Substitutions in a nanobody against an MmcQ/YjbR family protein

The starting design is a 113-residue nanobody that sits against a mostly helical face of its target, an MmcQ/YjbR family DNA-binding protein from Alteromonadaceae. All structures here are models, and every verdict on binding is a prediction drawn from them rather than a measurement.

Target: MNFEHFIQPFITSEELALSTMMGTSCLRFKGEFVSMYFAKEESLIVKLSPNRVNELIENGEGYEFNYTKKRFKEWVLIPLDFEESFGGYVDEAIDYAKLKVD

Starting nanobody: DVQLVESGGGLVQPGGSLRLSCAASESSFSRYSMAWYRQGPGEQRELVAVIRSDGGTWYADSVKGRFTISRDNAKNMVYLLMSNLRPEDTAVYYCNRLFSGPWGQGTQVTVSS

Predicted structure:
Amino acid sequence: MNFEHFIQPFITSEELALSTMMGTSCLRFKGEFVSMYFAKEESLIVKLSPNRVNELIENGEGYEFNYTKKRFKEWVLIPLDFEESFGGYVDEAIDYAKLKVD
Amino acid sequence: DVQLVESGGGLVQPGGSLRLSCAASESSFSRYSMAWYRQGPGEQRELVAVIRSDGGTWYADSVKGRFTISRDNAKNMVYLLMSNLRPEDTAVYYCNRLFSGPWGQGTQVTVSS
């Protein structure tokens, strides 16, 4: 998946920007991390509230991000199998980022 | 589950204008980025314009300055105002949530003298 190409239509204001996280392309809102593609697991990462992350995991729509000693409670992996839902999850993540920077 | 109905297509002369409408029936429409796509004869479907829930917009280079996307969240409507139409704008136009399926029947726009 080409994340930079996929994410371009979401860059609808100067507050949304392509950036990097540890050398990987990501979307940020006013510097707050929104989303990136995690190629190792063929999944989209979106940053959402811990409650929303847990809901998606319980519904079978996502997995926890668990690739460090510490679980990232605000990150959820959405498998490429759910690619038709990626746009909606990016919209949710942008909205969450707006709340965080306010 | 969302049902989307496109309308407003037709036959128009080059340089003319049309306004397409998209009615959503059942979802939290206001939370989603909405998009217009088009598919010309023998071509792949392409993204034309996007409008985010907050009103931010994005346009494909081929239509910038000629097309305007708008939305009315109270009525669950998305619009595409197409101006200065050209023969290459001839296509079936589809409305959907950004990067979502399945697709409806669309609305045909034909630009011809």
């Amino acid at each position: 998946m080409n994340f930079e190409h996929f994410i371009q239509p979401f860059i609808t204001s100067e507050e949304l920007a392509l950036s990097t996280m540890m050398g990987t392309s990501c979307l940020r809102f006013k510097g707050e991390f929104v989303s990136m593609y995690f190629a190792k697991e063929e999944s989209l990462i979106v940053k959402l509230s811990p409650n929303r992350v847990n809901e998606l995991i319980e519904n079978g729509e996502g997995y926890e991000f668990n690739y460090t000693k510490k679980r990232f409670k605000e990150w959820v992996l959405i498998p490429l199998d759910f690619e038709e839902s990626f746009g909606g999850y990016v919209d949710e993540a942008i909205d969450y980022a707006k709340l965080k920077v306010d | 589950d969302v049902q989307l109905v496109e309308s407003g297509g037709g036959l128009v002369q080059p340089g003319g204008s049309l306004r397409l409408s998209c009615a959503a029936s059942e979802s939290s429409f206001s939370r989603y980025s909405m998009a217009w796509y088009r598919q010309g004869p023998g071509e792949q479907r392409e993204l034309v314009a996007v409008i985010r829930s907050d009103g931010g917009t994005w346009y494909a280079d081929s239509v910038k300055g000629r097309f305007t996307i708008s939305r009315d969240n109270a009525k669950n409507m998305v619009y595409l105002l197409m101006s200065n139409l050209r023969p290459e704008d001839t296509a079936v136009y589809y409305c959907n949530r950004l990067f979502s399926g399945p697709w409806g029947q669309g609305t045909q726009v034909t630009v011809s003298s």

Numbering runs sequentially along each chain, not by an antibody scheme. The nanobody's Leu47, Trp58, Leu98 and Phe99 cover a hydrophobic patch formed by the target's Phe6, Pro9 and Phe10. Nearby, its Ser33, Arg52 and Asp54 meet the target's charged Asp91, Asp95 and Lys98. Each variant is made from the running best and compared with it.

Q: Ser100 and Gly101 in CDR3 both graze the target's Glu84. What do S100R and G101Y do?

A: The modelled interface is about the same, so the starting design stays. Tyr101 packs against Glu84, while Arg100 only brushes it and forms no salt bridge despite the opposite charge.

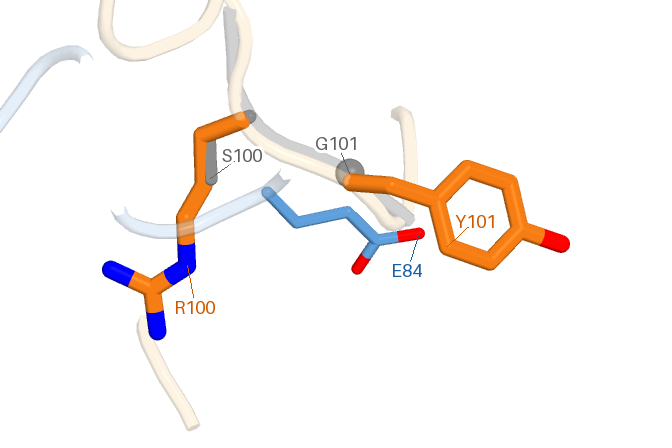
S100R and G101Y near the target's Glu84, with old side chains gray, new ones orange and target residues blue. Here and below, any dashes link polar atoms that lie close in one sampled model; the text goes by what most predictions agree on, which may be fewer bonds.

Q: Thr57 in CDR2 lightly touches the target's Thr12, as Ser100 does Glu84. How does T57Q with S100N fare?

A: It performs about equally in silico and is not kept. Both amides remain at the fringe, which probably explains the lack of effect.

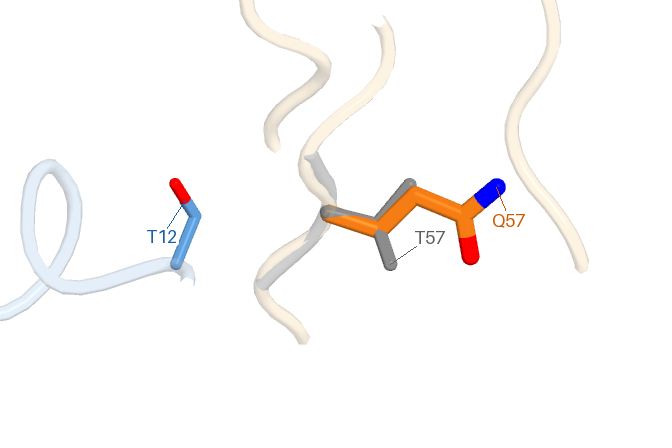
T57Q beside the target's Thr12.

Q: Gly56 in CDR2 skims the target's Thr12, and Phe99 rests on its Phe6, Pro9 and Phe10. What follows from G56D and F99L?

A: The modelled interface deteriorates. Asp56 grazes Thr12 and Ser13, and Leu99 no longer reaches Pro9. The nanobody's Trp58 also loses Pro9, and its Arg52 loses the salt bridge to Asp95. Either substitution could be responsible.

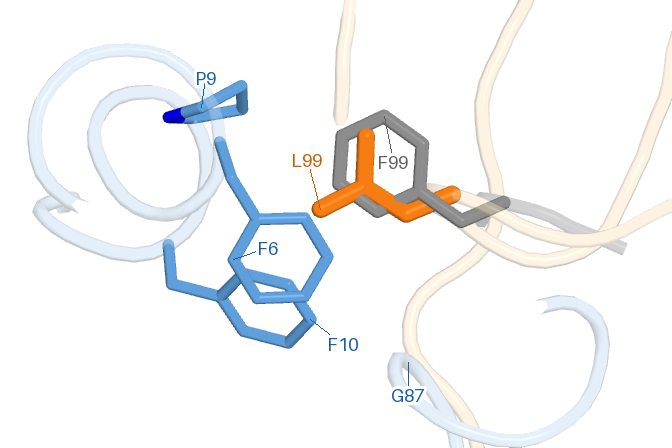
F99L among the target's Phe6, Pro9 and Phe10.

Q: What does G56K do alone, replacing the glycine that skims the target's Thr12?

A: This variant underperforms badly in silico, with no reliable binding pose. The CDR2 turn may need glycine's backbone freedom, or lack room for a side chain.

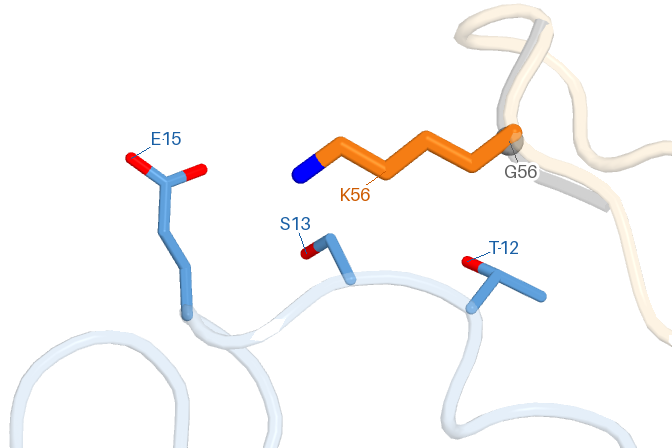
G56K laid onto the earlier design's pose, near the target's Thr12, Ser13 and Glu15.

Q: Arg31 in CDR1 brushes the target's Asp91, and Gly101 its Glu84. What comes of R31H with G101S?

A: The modelled interface improves, and this becomes the running best. His31 makes no lasting target contact, while Ser101 hydrogen-bonds to Glu84. A hydroxyl suits that carboxylate and is a plausible cause, though neither substitution is tested alone.

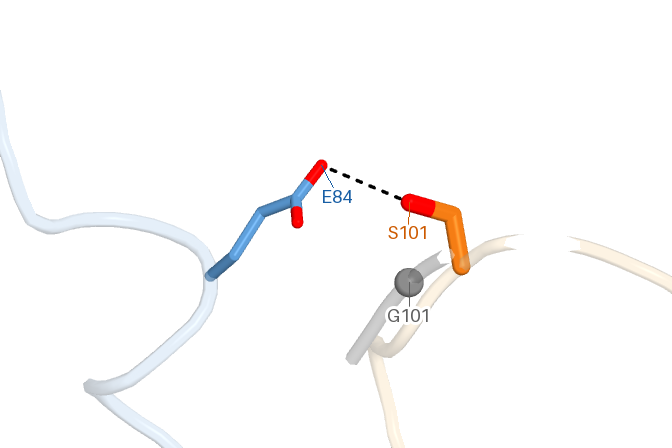
G101S beside the target's Glu84.

Q: In the running best, Trp58 lies on the target's Gln8 and Pro9, and Phe99 on Phe6, Pro9 and Phe10. How do W58I and F99M perform?

A: The modelled interface deteriorates sharply, and no dependable pose emerges. The patch probably prefers broad rings to aliphatic chains, but the two losses cannot be separated.

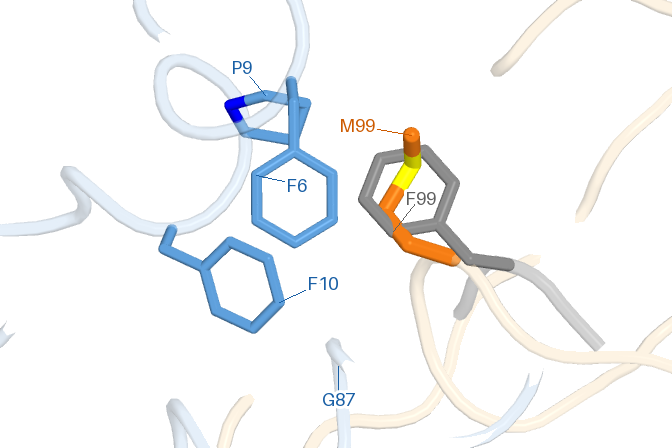
F99M with the target's Phe6, Pro9 and Phe10.

Q: Thr57 has only a glancing contact with the target's Thr12. What is the effect of T57R?

A: It underperforms in silico. Arg57 touches Thr12 just as lightly, so the contacts do not explain the decline.

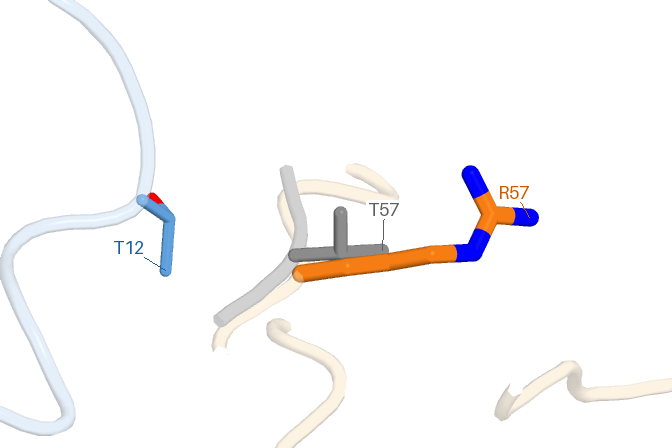
T57R near the target's Thr12.

Q: Arg52 in CDR2 packs against the target's Thr12 and Ile94 and forms salt bridges with Asp91 and Asp95, close to the like-charged Lys98. What happens with R52H?

A: The modelled interface deteriorates. His52 retains only the packing on Thr12. Shorter and mostly neutral, histidine apparently cannot replace arginine's reach to both aspartates.

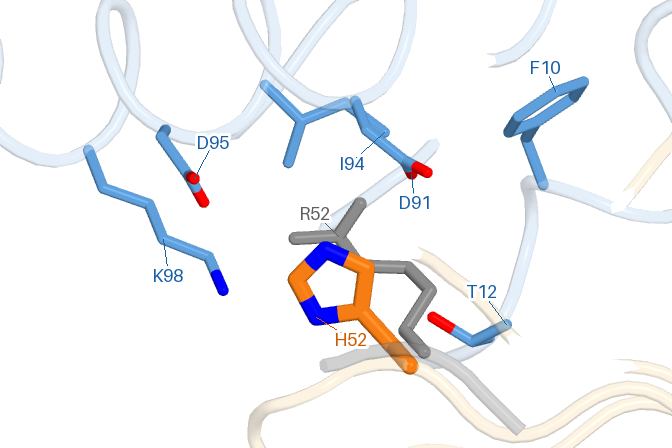
R52H facing the target's Thr12, Asp91, Ile94, Asp95 and Lys98.

Q: Thr57 grazes the target's Thr12, and Phe99 covers Phe6, Pro9 and Phe10. What does T57R do together with F99Y?

A: The pair outperforms the running best in silico, and both substitutions are carried forward. Arg57 remains peripheral. Tyr99 gives up Pro9 but keeps Phe6 and Phe10, adding a hydrogen bond to the backbone of Phe6. Since T57R alone is unfavorable, the gain likely comes from tyrosine, which combines a ring with a hydroxyl.

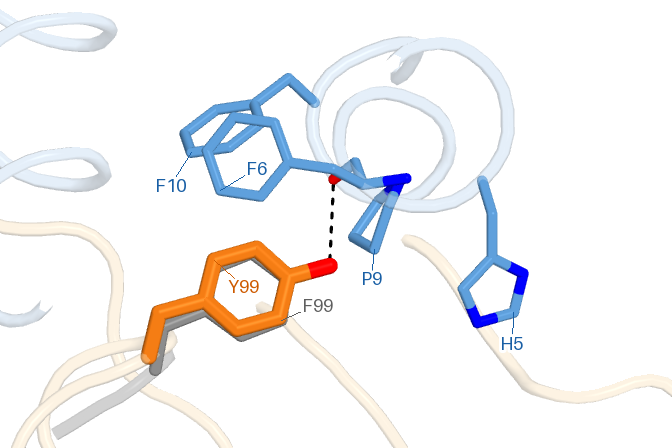
F99Y beside the target's His5, Phe6, Pro9 and Phe10.

Q: In CDR1, Tyr32 lies against the target's Gly88, and Ser33 hydrogen-bonds to Asp91 through both backbone and side chain. What results from Y32M and S33G?

A: The variant underperforms by a wide margin in silico. Met32 has no stable target contact, and Gly33 merely brushes Asp91. Losing the ring and both hydrogen bonds probably unseats CDR1, though each substitution's share is unknown.

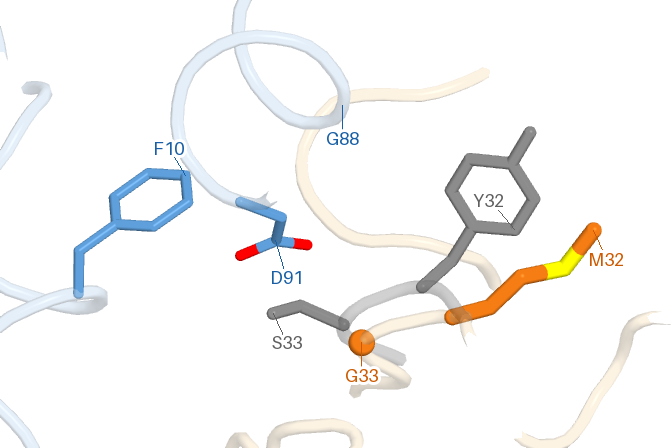
Y32M and S33G near the target's Phe10, Gly88 and Asp91.

Q: Arg97 in CDR3 makes no persistent contact with the target. What does R97Q do?

A: The modelled interface improves, giving a new running best. Gln97 only grazes the target's Gly88, but the nanobody's Tyr32 now also packs against Asp91. The benefit may be indirect, with a smaller, neutral side chain letting CDR1 settle closer.

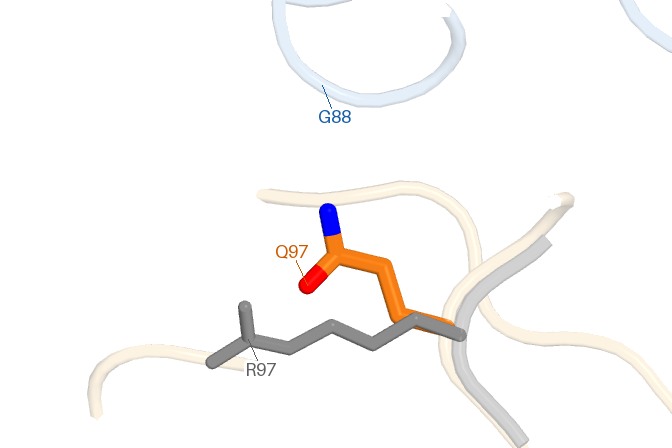
R97Q near the target's Gly88.

Q: Ser33 hydrogen-bonds to the target's Asp91, while Tyr99 packs on Phe6 and Phe10 and bonds to the Phe6 backbone. How do S33T and Y99W fare?

A: The modelled interface deteriorates greatly. The hydrogen bonds persist, and Thr33 adds packing on Phe10. Trp99 trades Phe10 for His5 and Pro9, while the nanobody's Leu98 gains Pro9 and its Tyr32 loses Asp91. Extra bulk may shift the fit, but the contacts hardly explain so large a drop.

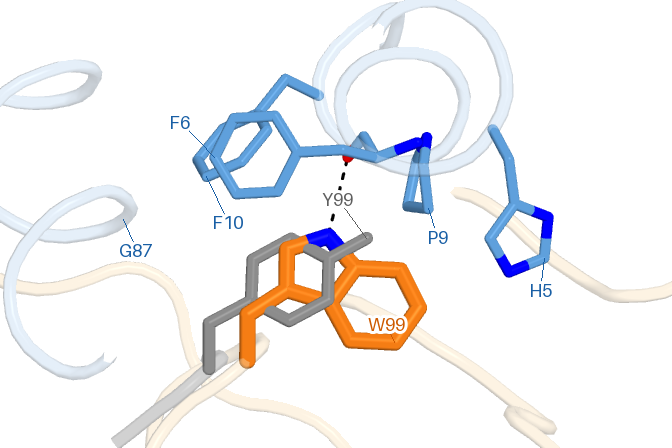
Y99W among the target's His5, Phe6, Pro9 and Phe10.

Q: Tyr32 rests on the target's Gly88 and Asp91, and Ser101 hydrogen-bonds to Glu84. What about Y32F with S101T?

A: The modelled interface holds roughly level, and the running best stays. Phe32 keeps Gly88 but not Asp91, while Thr101 preserves the hydrogen bond and also packs against Glu84. Retaining the ring and the hydroxyl may suffice, or small effects may cancel.

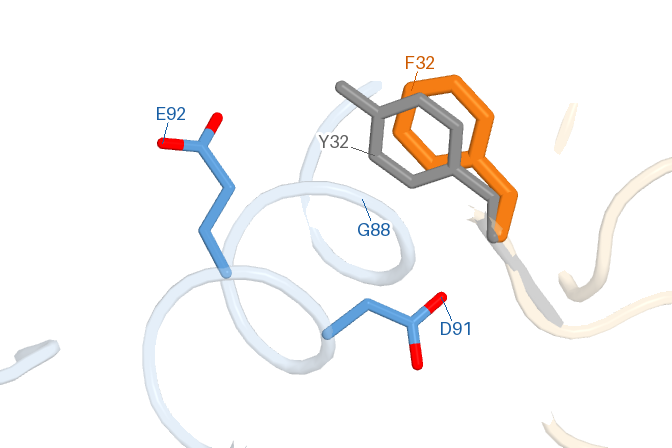
Y32F beside the target's Gly88, Asp91 and Glu92.

Q: Gly56 skims the target's Thr12, and Tyr99 engages Phe6 and Phe10. What follows from G56H and Y99L?

A: In silico the variant underperforms severely, and its pose is uncertain. It removes both the turn's glycine and the aromatic residue bonded to Phe6, and either loss could be enough.

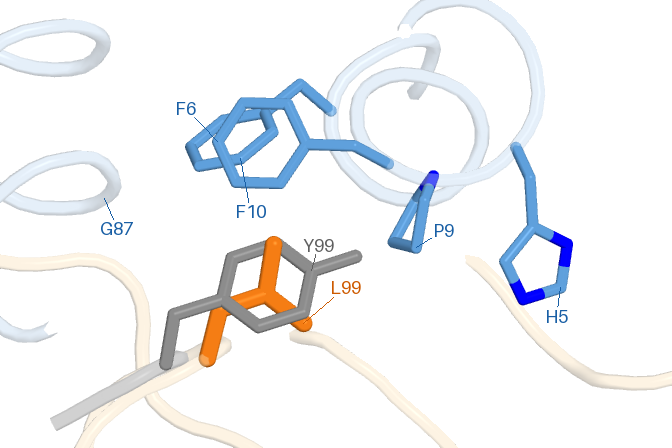
Y99L with the target's Phe6, Pro9 and Phe10.

Q: Tyr32 lies on the target's Gly88 and Asp91, and Ser33 bonds to Asp91. What is the outcome of Y32H with S33T?

A: The modelled interface deteriorates. Thr33 again keeps the hydrogen bonds and reaches Phe10, but His32 only brushes Asp91. The smaller, more polar ring may cover the helix less well, although threonine could also contribute.

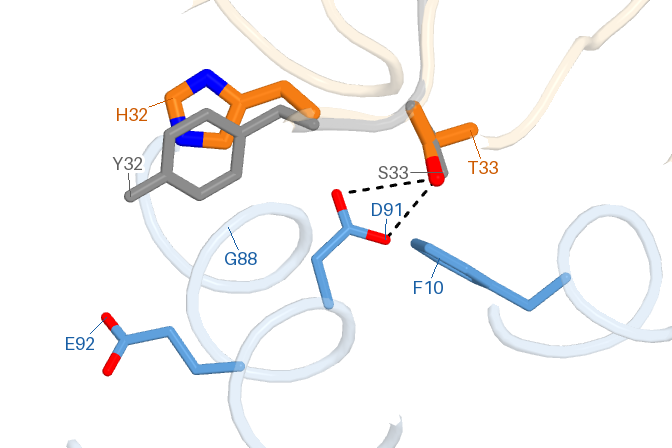
Y32H and S33T near the target's Phe10, Gly88 and Asp91.

Q: Tyr32 covers the target's Gly88 and Asp91, and Gly56 grazes Thr12. How does Y32L with G56F perform?

A: It underperforms heavily in silico, leaving no trustworthy pose. This fits the other replacements of Gly56, so the effect of Leu32 itself remains unclear.

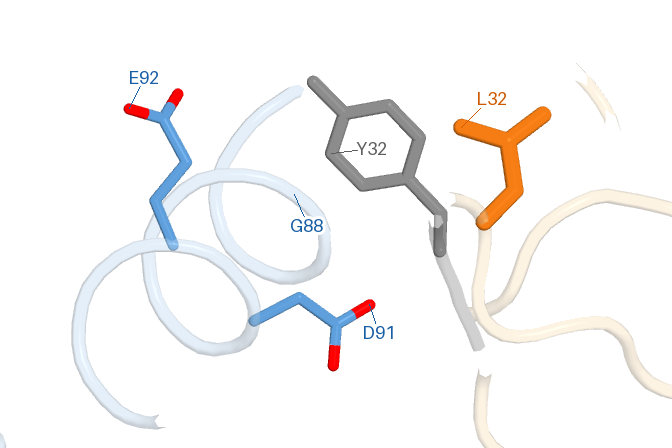
Y32L beside the target's Gly88, Asp91 and Glu92.

Q: Tyr99 packs against the target's Phe6 and Phe10 and hydrogen-bonds to the Phe6 backbone. What does Y99N do alone?

A: The modelled interface deteriorates steeply. Asn99 touches Phe6 but loses Phe10 and the hydrogen bond, and the nanobody's Leu98 picks up Pro9. A short amide seems unable to fill the patch or reach the backbone.

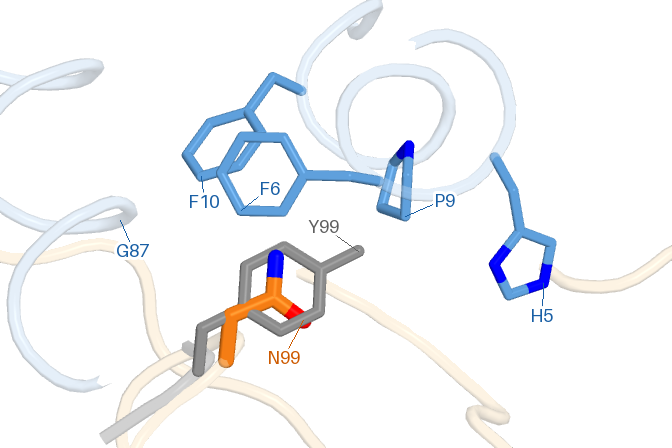
Y99N among the target's Phe6, Pro9 and Phe10.

The best design overall carries R31H, T57R, R97Q, F99Y and G101S. It far outperforms the start in silico, with a confidently predicted interface.

Final nanobody: DVQLVESGGGLVQPGGSLRLSCAASESSFSHYSMAWYRQGPGEQRELVAVIRSDGGRWYADSVKGRFTISRDNAKNMVYLLMSNLRPEDTAVYYCNQLYSSPWGQGTQVTVSS

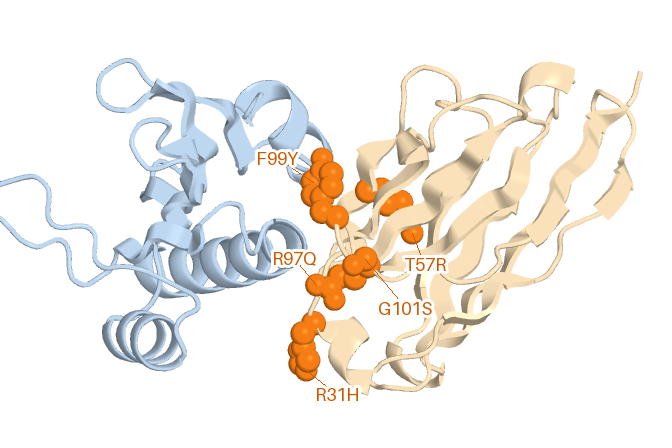
The final complex, with the target pale blue, the nanobody pale orange and side chains that differ from the start as orange spheres.

The predictions favor a binder that covers the target's hydrophobic patch while pairing with the neighboring charges. Tyrosine is the preferred residue at nanobody position 99, packing on the target's Phe6 and Phe10 and bonding to the Phe6 backbone. The nanobody's Leu47, Trp58 and Leu98 complete the cover over Pro9 and Phe10. Its Arg52 bridges the target's Asp91 and Asp95, and its Asp54, never varied, pairs with Lys98.

The models also favor, with less certainty from paired substitutions, tyrosine or phenylalanine at nanobody position 32 over the target's Gly88, serine at 33 for Asp91, and a small hydroxyl side chain at 101 for Glu84. Glutamine is preferred to arginine at 97, while 57 and 100 offer little contact. The predictions argue against replacing the nanobody's Gly56, swapping Arg52 for histidine, or giving up the ring at 99, and extra bulk at 33 and 99 together also fares poorly.